# Designing a nanobody against a Halalkalibacter KOW domain-containing protein

The starting design is a 117-residue nanobody that sits against strands and loops of its target, a KOW domain-containing protein from Halalkalibacter. All structures and binding outcomes here are computed, not measured.

Target sequence: MSDVAEKPEINIQIDDRVEVTKGEYKGEKATVINVYNNTIAVNFDAITQQDGSNLRTVVKHDSYKKITG

Starting nanobody: QVQLVESGGGLVQSGDSLRLSCTASGRTSDIAIMGWYRQAPGKRRELVADIVDNYPPQYADSVKGRFTISRDNTKDTVYLQMNSLKPEDTAVYYCNAKEDLYAYQYWGKGTQVTVSS

Predicted complex (target, then binder):
């Protein structure tokens, strides 16, 4: 029993899909566009800004979960 | 604790070009996303372009093909090259930065661009 059970680490990379779990965009789904020490940069596919662009922002690592789709 | 200072705005004629600059100062090492937004009188602030390292920049549909965002090697300065300007591009242009350390965002005070016909 000396081995620690492998704890799940979020292996997050560009083009992964996430759902935001905290804050203003809670519940929104996004595509990862960059990965930083404290955050990911994301593109929100369903939050369309004026003139057709998507919202891009940073999300802390404790504030999203990796998803399929 | 990031300050953003825009420059390069002015009064120009339709068809002219302008280049906007935004220089970040303060704790700039953690800036992740930089971008340009604009606000015309009576309208909401809207994205013009943003840039993220290692990912293609994005542009508002209304400026694609005419405007180009770029960032210098230090990542402290972002530029917006605005070609083929139209009266509809008249707005205050704001620089925005979103940073990694705390996930904060910062805004500049804006620079006026006025395009006459």
């Amino acid at each position: 029993m000396s081995d620690v059970a492998e704890k799940p680490e979020i292996n997050i990379q560009i083009d992964d899909r996430v759902e935001v779990t905290k804050g203003e965009y809670k519940g929104e789904k996004a595509t990862v566009i960059n990965v930083y020490n404290n955050t990911i940069a994301v593109n929100f596919d369903a939050i369309t800004q004026q003139d057709g662009s998507n919202l891009r922002t940073v999300v802390k690592h404790d504030s999203y979960k990796k998803i399929t789709g | 604790q990031v300050q953003l200072v825009e420059s390069g705005g002015g009064l120009v004629q339709s068809g002219d070009s302008l280049r906007l600059s935004c220089t970040a100062s303060g704790r700039t090492s953690d800036i992740a996303i930089m971008g340009w937004y604009r606000q015309a009188p009576g309208k909401r602030r809207e994205l013009v372009a943003d840039i993220v390292d290692n990912y293609p920049p994005q542009y508002a549909d209304s400026v694609k093909g005419r405007f180009t965002i770029s960032r210098d090697n230090t990542k402290d300065t972002v530029y917006l090259q605005m070609n083929s300007l139209k009266p509809e591009d008249t707005a205050v242009y704001y620089c925005n930065a979103k940073e990694d350390l705390y996930a904060y965002q910062y805004w500049g005070k804006g620079t006026q661009v006025t395009v006459s016909s």

Residues are numbered sequentially along each chain, not by an antibody scheme. In the binder's CDR1 loop, Ala32 rests on target Tyr36. In CDR2, Asp50 forms a salt bridge with target Arg56, while Val52 and Tyr55 lie against target Ile33. In CDR3, Lys98 meets target Thr57 and Val58, Asp100 hydrogen-bonds to target Asn38 and Thr39, and Ala103 touches target Lys60. Each trial mutates the best design so far, which is replaced only when a variant comes out ahead.

1. What happens when A103F puts an aromatic ring in CDR3? Predicted binding is greatly reduced. Binder Ala103 fits against target Lys60, whereas the phenylalanine variant has no reliable placement on the target. The likely reason is that a space suited to a methyl group cannot take a ring.

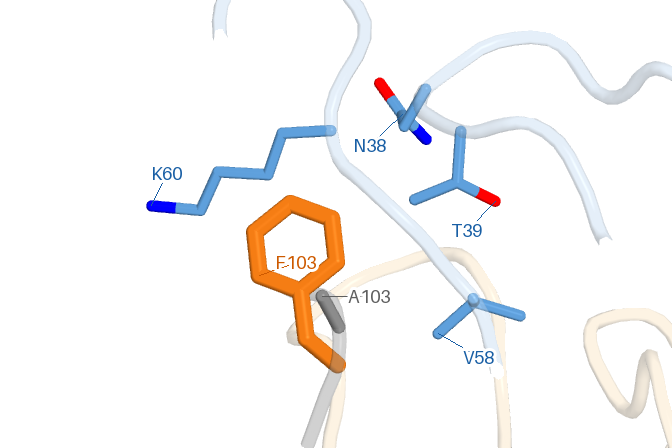
A103F near target Asn38, Thr39, Val58 and Lys60, with the old side chain gray, the new one orange and target residues blue. Dashes in these pictures mark polar contacts in a single prediction; the text counts only contacts that most of the models share.

2. How does the design fare with A32I in CDR1 and Y104S in CDR3? It comes out ahead in the prediction and becomes the best design so far. Binder Ile32 gives up alanine's backbone hydrogen bond to target Tyr36, but still lies against that ring and also reaches target Val58. Nearby, binder Asp53 trades a bond to target Asn34 for one to Tyr36. Binder position 104 has no lasting contact before or after, so added hydrophobic packing is a plausible cause, though neither mutation is tested alone.

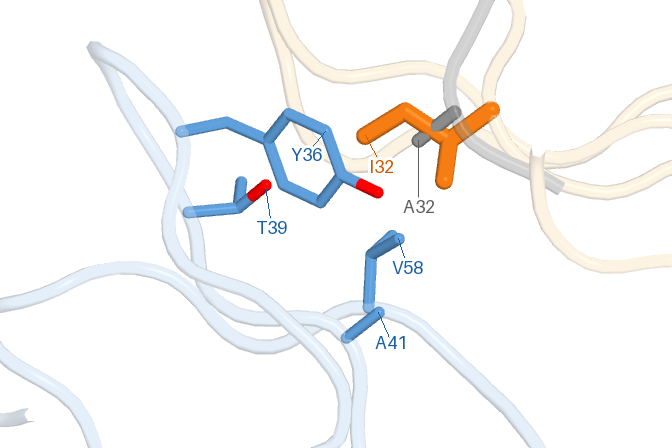
A32I beside target Tyr36, Thr39, Ala41 and Val58.

3. What comes of moving a tyrosine along CDR2 with Y55S and P57Y? Predicted binding is essentially unchanged, and the pair is not kept. Binder Tyr55 rests on target Ile33 and Asn34, contacts that serine loses, while Tyr57 only grazes target Arg56, as proline did. A new hydrogen bond from binder Ser62 to target Asp51 may offset the loss.

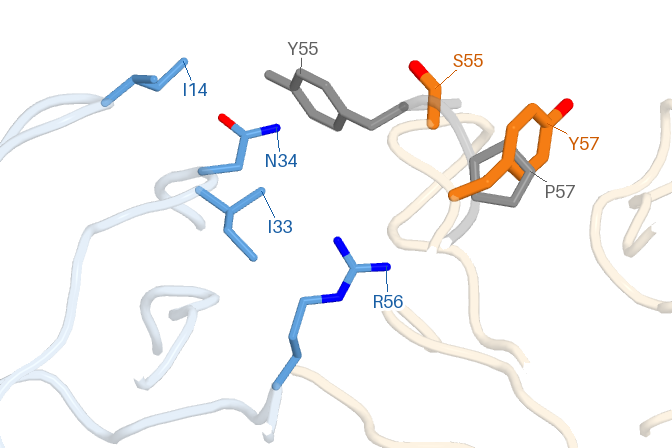
Y55S and P57Y with target Ile14, Ile33, Asn34 and Arg56.

4. How does the larger side chain of V52Y do in CDR2? It comes out far behind in the prediction. Tyrosine keeps valine's contacts with target Ile33 and Arg56, reaches Ala41 and hydrogen-bonds to Asn34 and Tyr36. However, binder Asp53 loses its hold on target Tyr36, and binder Ile33 leaves target Val58. The ring seems to gain its contacts by displacing its neighbours.

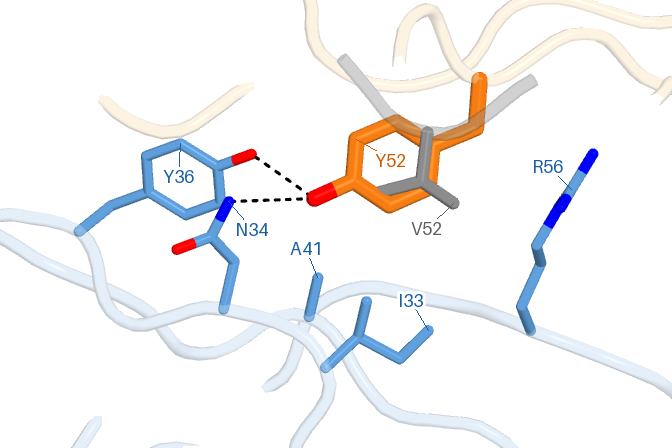
V52Y among target Ile33, Asn34, Tyr36, Ala41 and Arg56.

5. What does trimming a CDR3 side chain with L101A do? It is predicted to impair binding. Leucine and alanine both merely brush target Asn38, so the contacts do not explain the result.

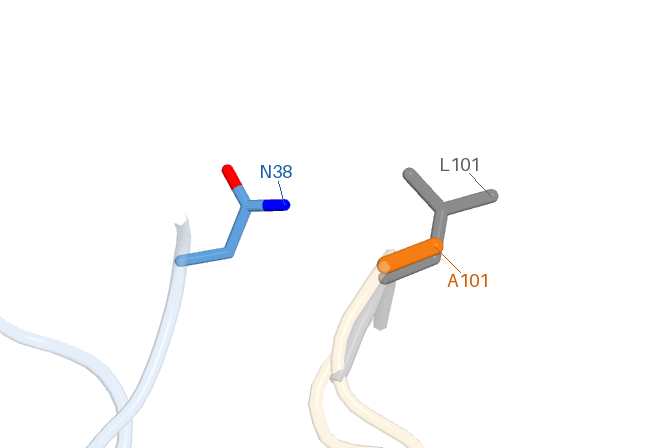
L101A next to target Asn38.

6. What follows when E99K reverses a charge in CDR3? Predicted binding is improved, and the mutation joins A32I and Y104S in the best design so far. Either side chain hardly meets target Val58. The gains lie elsewhere: binder Leu47 settles against target Gln49, binder Asp53 hydrogen-bonds to target Asn34, and binder Asp100 bonds to the backbone of target Asn37. Lysine may act indirectly, through loop shape or overall charge.

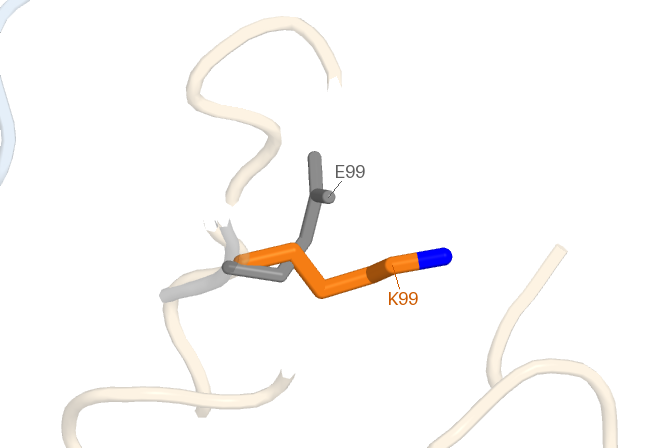
E99K, with no target residue near enough to be drawn.

7. And if K98Q makes the neighbouring lysine neutral? The variant falls far behind in the prediction. Binder Lys98 lies against target Thr57; glutamine hydrogen-bonds to that residue and to the backbone of target Val58, while binder Gln58 loses touch with target Ser53. The new bonds apparently cannot replace what lysine's charge or length provides.

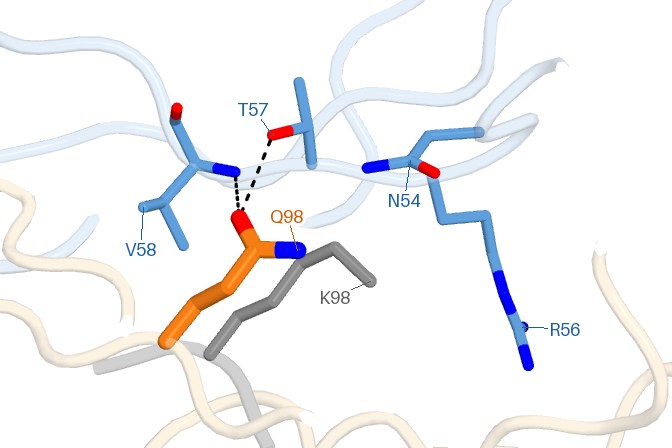
K98Q with target Asn54, Arg56, Thr57 and Val58.

8. How does Y55N, a small amide in place of a CDR2 ring, turn out? Predicted binding is reduced. Binder Tyr55 covers target Ile33 and Asn34, whereas asparagine only skims Ile33. Lost packing is a reasonable explanation, provided that something else made up for the similar loss with serine in trial 3.

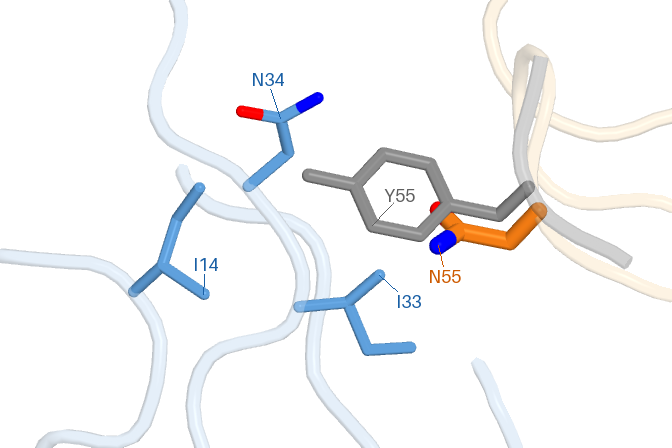
Y55N near target Ile14, Ile33 and Asn34.

9. What if D50W and D53T replace two CDR2 aspartates? The pair is predicted to impair binding severely. Binder Asp50 pairs with the positive charge of target Arg56, and binder Asp53 hydrogen-bonds to target Asn34 and Tyr36. The variant finds no dependable bound position. Tryptophan is bulky and cannot form the salt bridge, but this trial does not separate the two mutations.

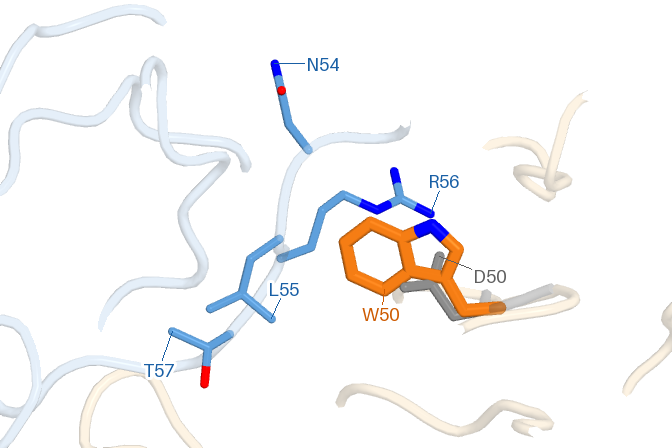
D50W, laid onto the earlier design's pose, with target Asn54, Leu55, Arg56 and Thr57.

10. Where do I32L in CDR1 and Y102R in CDR3 leave the design? Far behind, in the prediction. Leucine touches target Tyr36 and Val58 as isoleucine does, and arginine, like tyrosine, scarcely reaches target Lys60. Binder Tyr55 slips off target Asn34, and binder Gln58 off target Ser53. Altered branching or repulsion between arginine and lysine could matter, but the contacts give no clear cause.

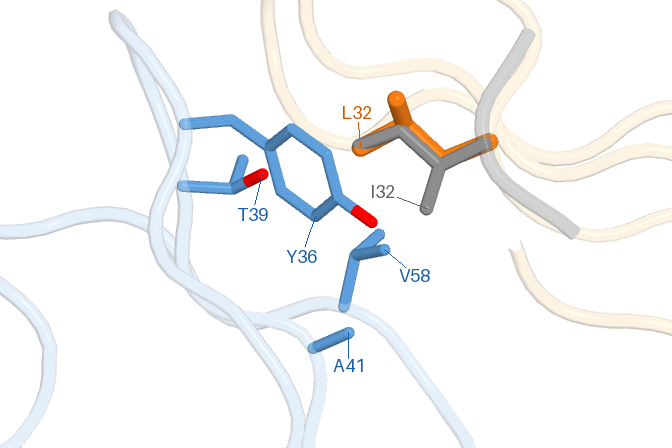
I32L beside target Tyr36, Thr39, Ala41 and Val58.

11. What is the effect of restoring alanine with I32A while V52I adds a carbon in CDR2? Together they reduce predicted binding. Binder Ala32 keeps target Tyr36 but no longer reaches Val58. Binder Ile52 meets target Ile33 and Arg56 as valine does, yet binder Asp53 loses its side-chain hydrogen bonds to target Asn34 and Tyr36, bonding to Asn34 through its backbone instead. Lost packing, crowding in CDR2, or both may be responsible.

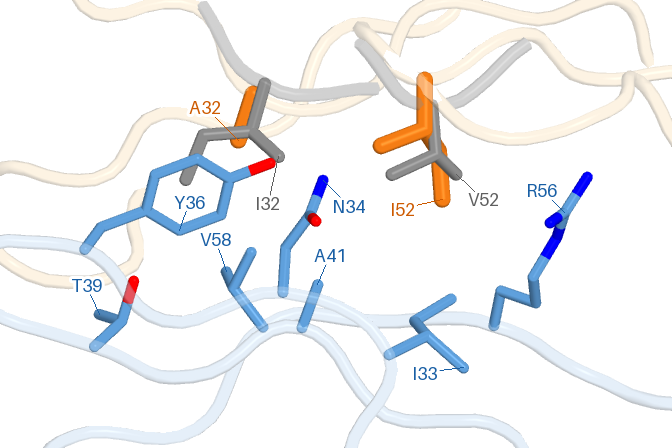
V52I and I32A with target Ile33, Asn34, Tyr36, Arg56 and Val58.

12. What happens when D100T exchanges a CDR3 carboxylate for a hydroxyl? Predicted binding drops sharply. Binder Asp100 nestles against target Tyr36 and Asn38, hydrogen-bonding to the backbone of Asn37, Asn38 and Thr39 and to the side chains of the latter two. With threonine, no convincing complex emerges. A carboxylate can accept hydrogen bonds from several directions, which probably suits this target loop.

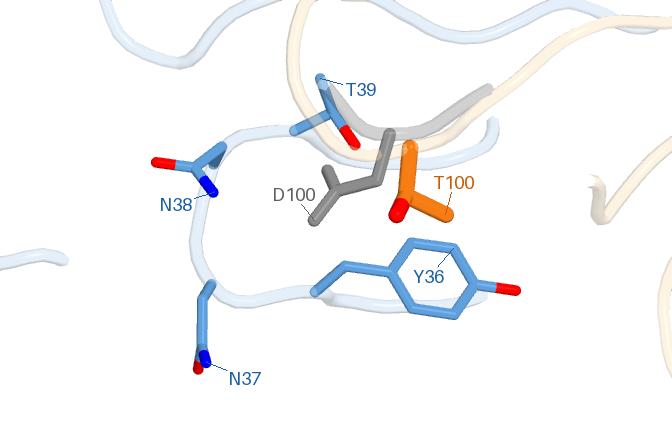
D100T at target Tyr36, Asn37, Asn38 and Thr39.

13. How do D50Y in CDR2 and K98S in CDR3 fare together? They come out far behind in the prediction, and the nanobody's placement becomes uncertain. Tyrosine cannot supply the negative charge that binder Asp50 offers target Arg56, and serine lacks the long chain that binder Lys98 lays on target Thr57. Either loss could contribute.

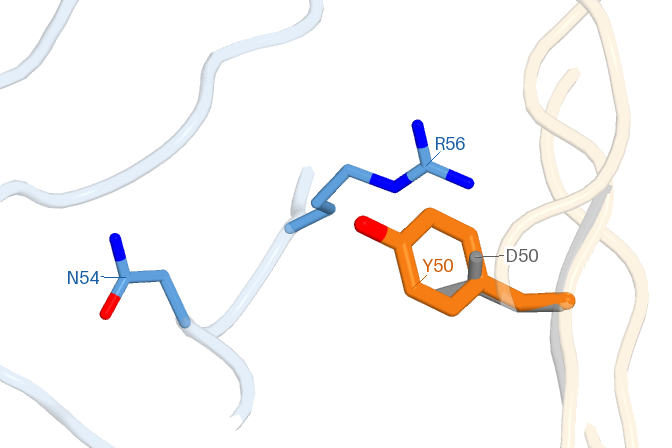
D50Y, laid onto the earlier design's pose, near target Asn54 and Arg56.

14. What does a proline in CDR3, D100P, bring? A large reduction in predicted binding, with no trustworthy arrangement of the complex. Proline's side chain cannot make the hydrogen bonds that aspartate forms with target Asn37 through Thr39. It also constrains the backbone, though the threonine result suggests that losing the carboxylate is enough.

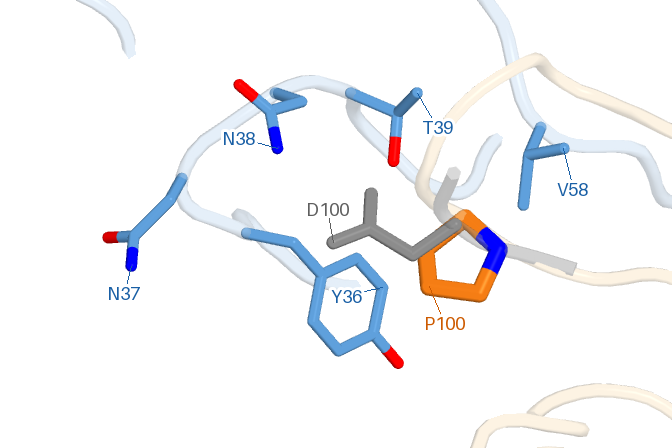
D100P with target Tyr36, Asn37, Asn38, Thr39 and Val58.

15. What about the more hydrophobic CDR3 made by K99L and D100Y? It is predicted to impair binding greatly, and no clear binding position remains. Binder Lys99 has only glancing contact with target Val58, while binder Asp100 is closely bonded to the target loop around Asn38. Removing the aspartate probably dominates, as trials 12 and 14 suggest, although leucine may add to the cost.

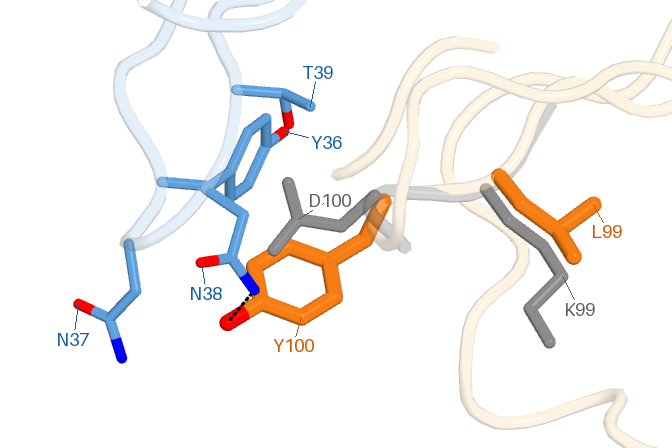
D100Y and K99L near target Tyr36, Asn37, Asn38 and Thr39.

16. How does D53T in CDR2 behave alone? It comes out behind in the prediction. Aspartate hydrogen-bonds to target Asn34 and Tyr36, while threonine just grazes Tyr36, so the lost bonds are the likely cause. The setback is smaller than in trial 9, implying that D50W adds harm of its own there.

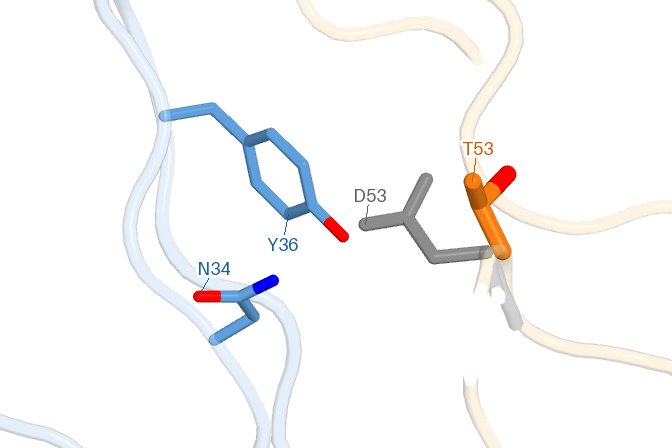
D53T beside target Asn34 and Tyr36.

17. What results from P56Y in CDR2 with Y102F in CDR3? Predicted binding is reduced. Binder Pro56 hardly contacts target Arg56; tyrosine makes a backbone hydrogen bond to it and leans on target Ile33. Meanwhile, binder Tyr55 loses target Ile33 and Asn34, and binder Leu47 loses target Gln49. Binder residue 102 stays at the fringe of target Lys60. The new tyrosine may displace its neighbour, but neither mutation is isolated.

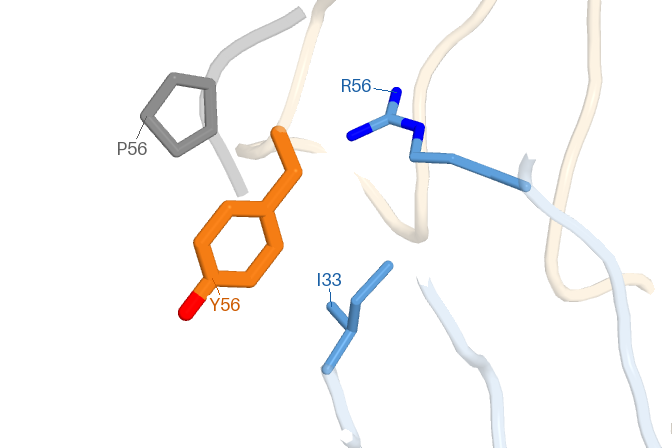
P56Y with target Ile33 and Arg56.

The best design overall comes from trial 6 and carries A32I, E99K and Y104S. It comes out far ahead of the start in the prediction, though its modelled interface is only moderately certain.

Final nanobody: QVQLVESGGGLVQSGDSLRLSCTASGRTSDIIIMGWYRQAPGKRRELVADIVDNYPPQYADSVKGRFTISRDNTKDTVYLQMNSLKPEDTAVYYCNAKKDLYASQYWGKGTQVTVSS

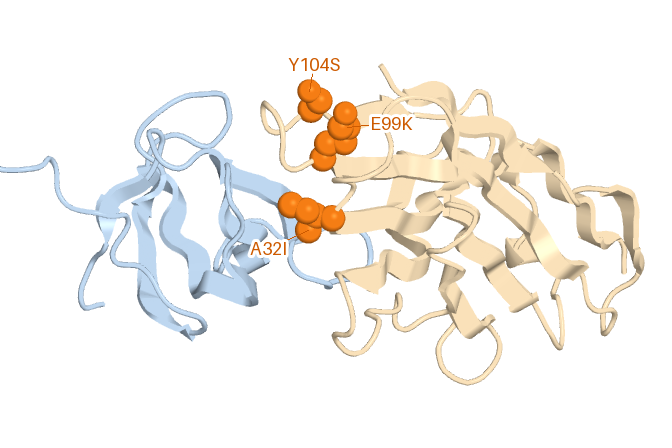
The whole final complex, with the target pale blue, the binder pale orange and the side chains changed by A32I, E99K and Y104S as orange spheres.

For this target, the predictions favor a binder with well-placed aspartates. Asp100, facing target Asn37 through Thr39, has the clearest support. Binder Asp53 serves target Asn34 and Tyr36, and binder Asp50 pairs with target Arg56, although it is only ever replaced alongside another mutation.

Around these, the predictions favor closely fitted hydrophobic side chains on the binder: isoleucine at 32 against target Tyr36 and Val58, on the evidence of paired mutations, and valine at 52 and tyrosine at 55 over target Ile33. In CDR3 they prefer lysine at 98 along target Thr57, lysine over glutamate at 99, and a small alanine at 103 beside target Lys60. They argue against aromatic rings at binder positions 52 and 103, shortening Leu101, removing the interface aspartates, and adding contacts at the expense of those that neighbouring residues already make.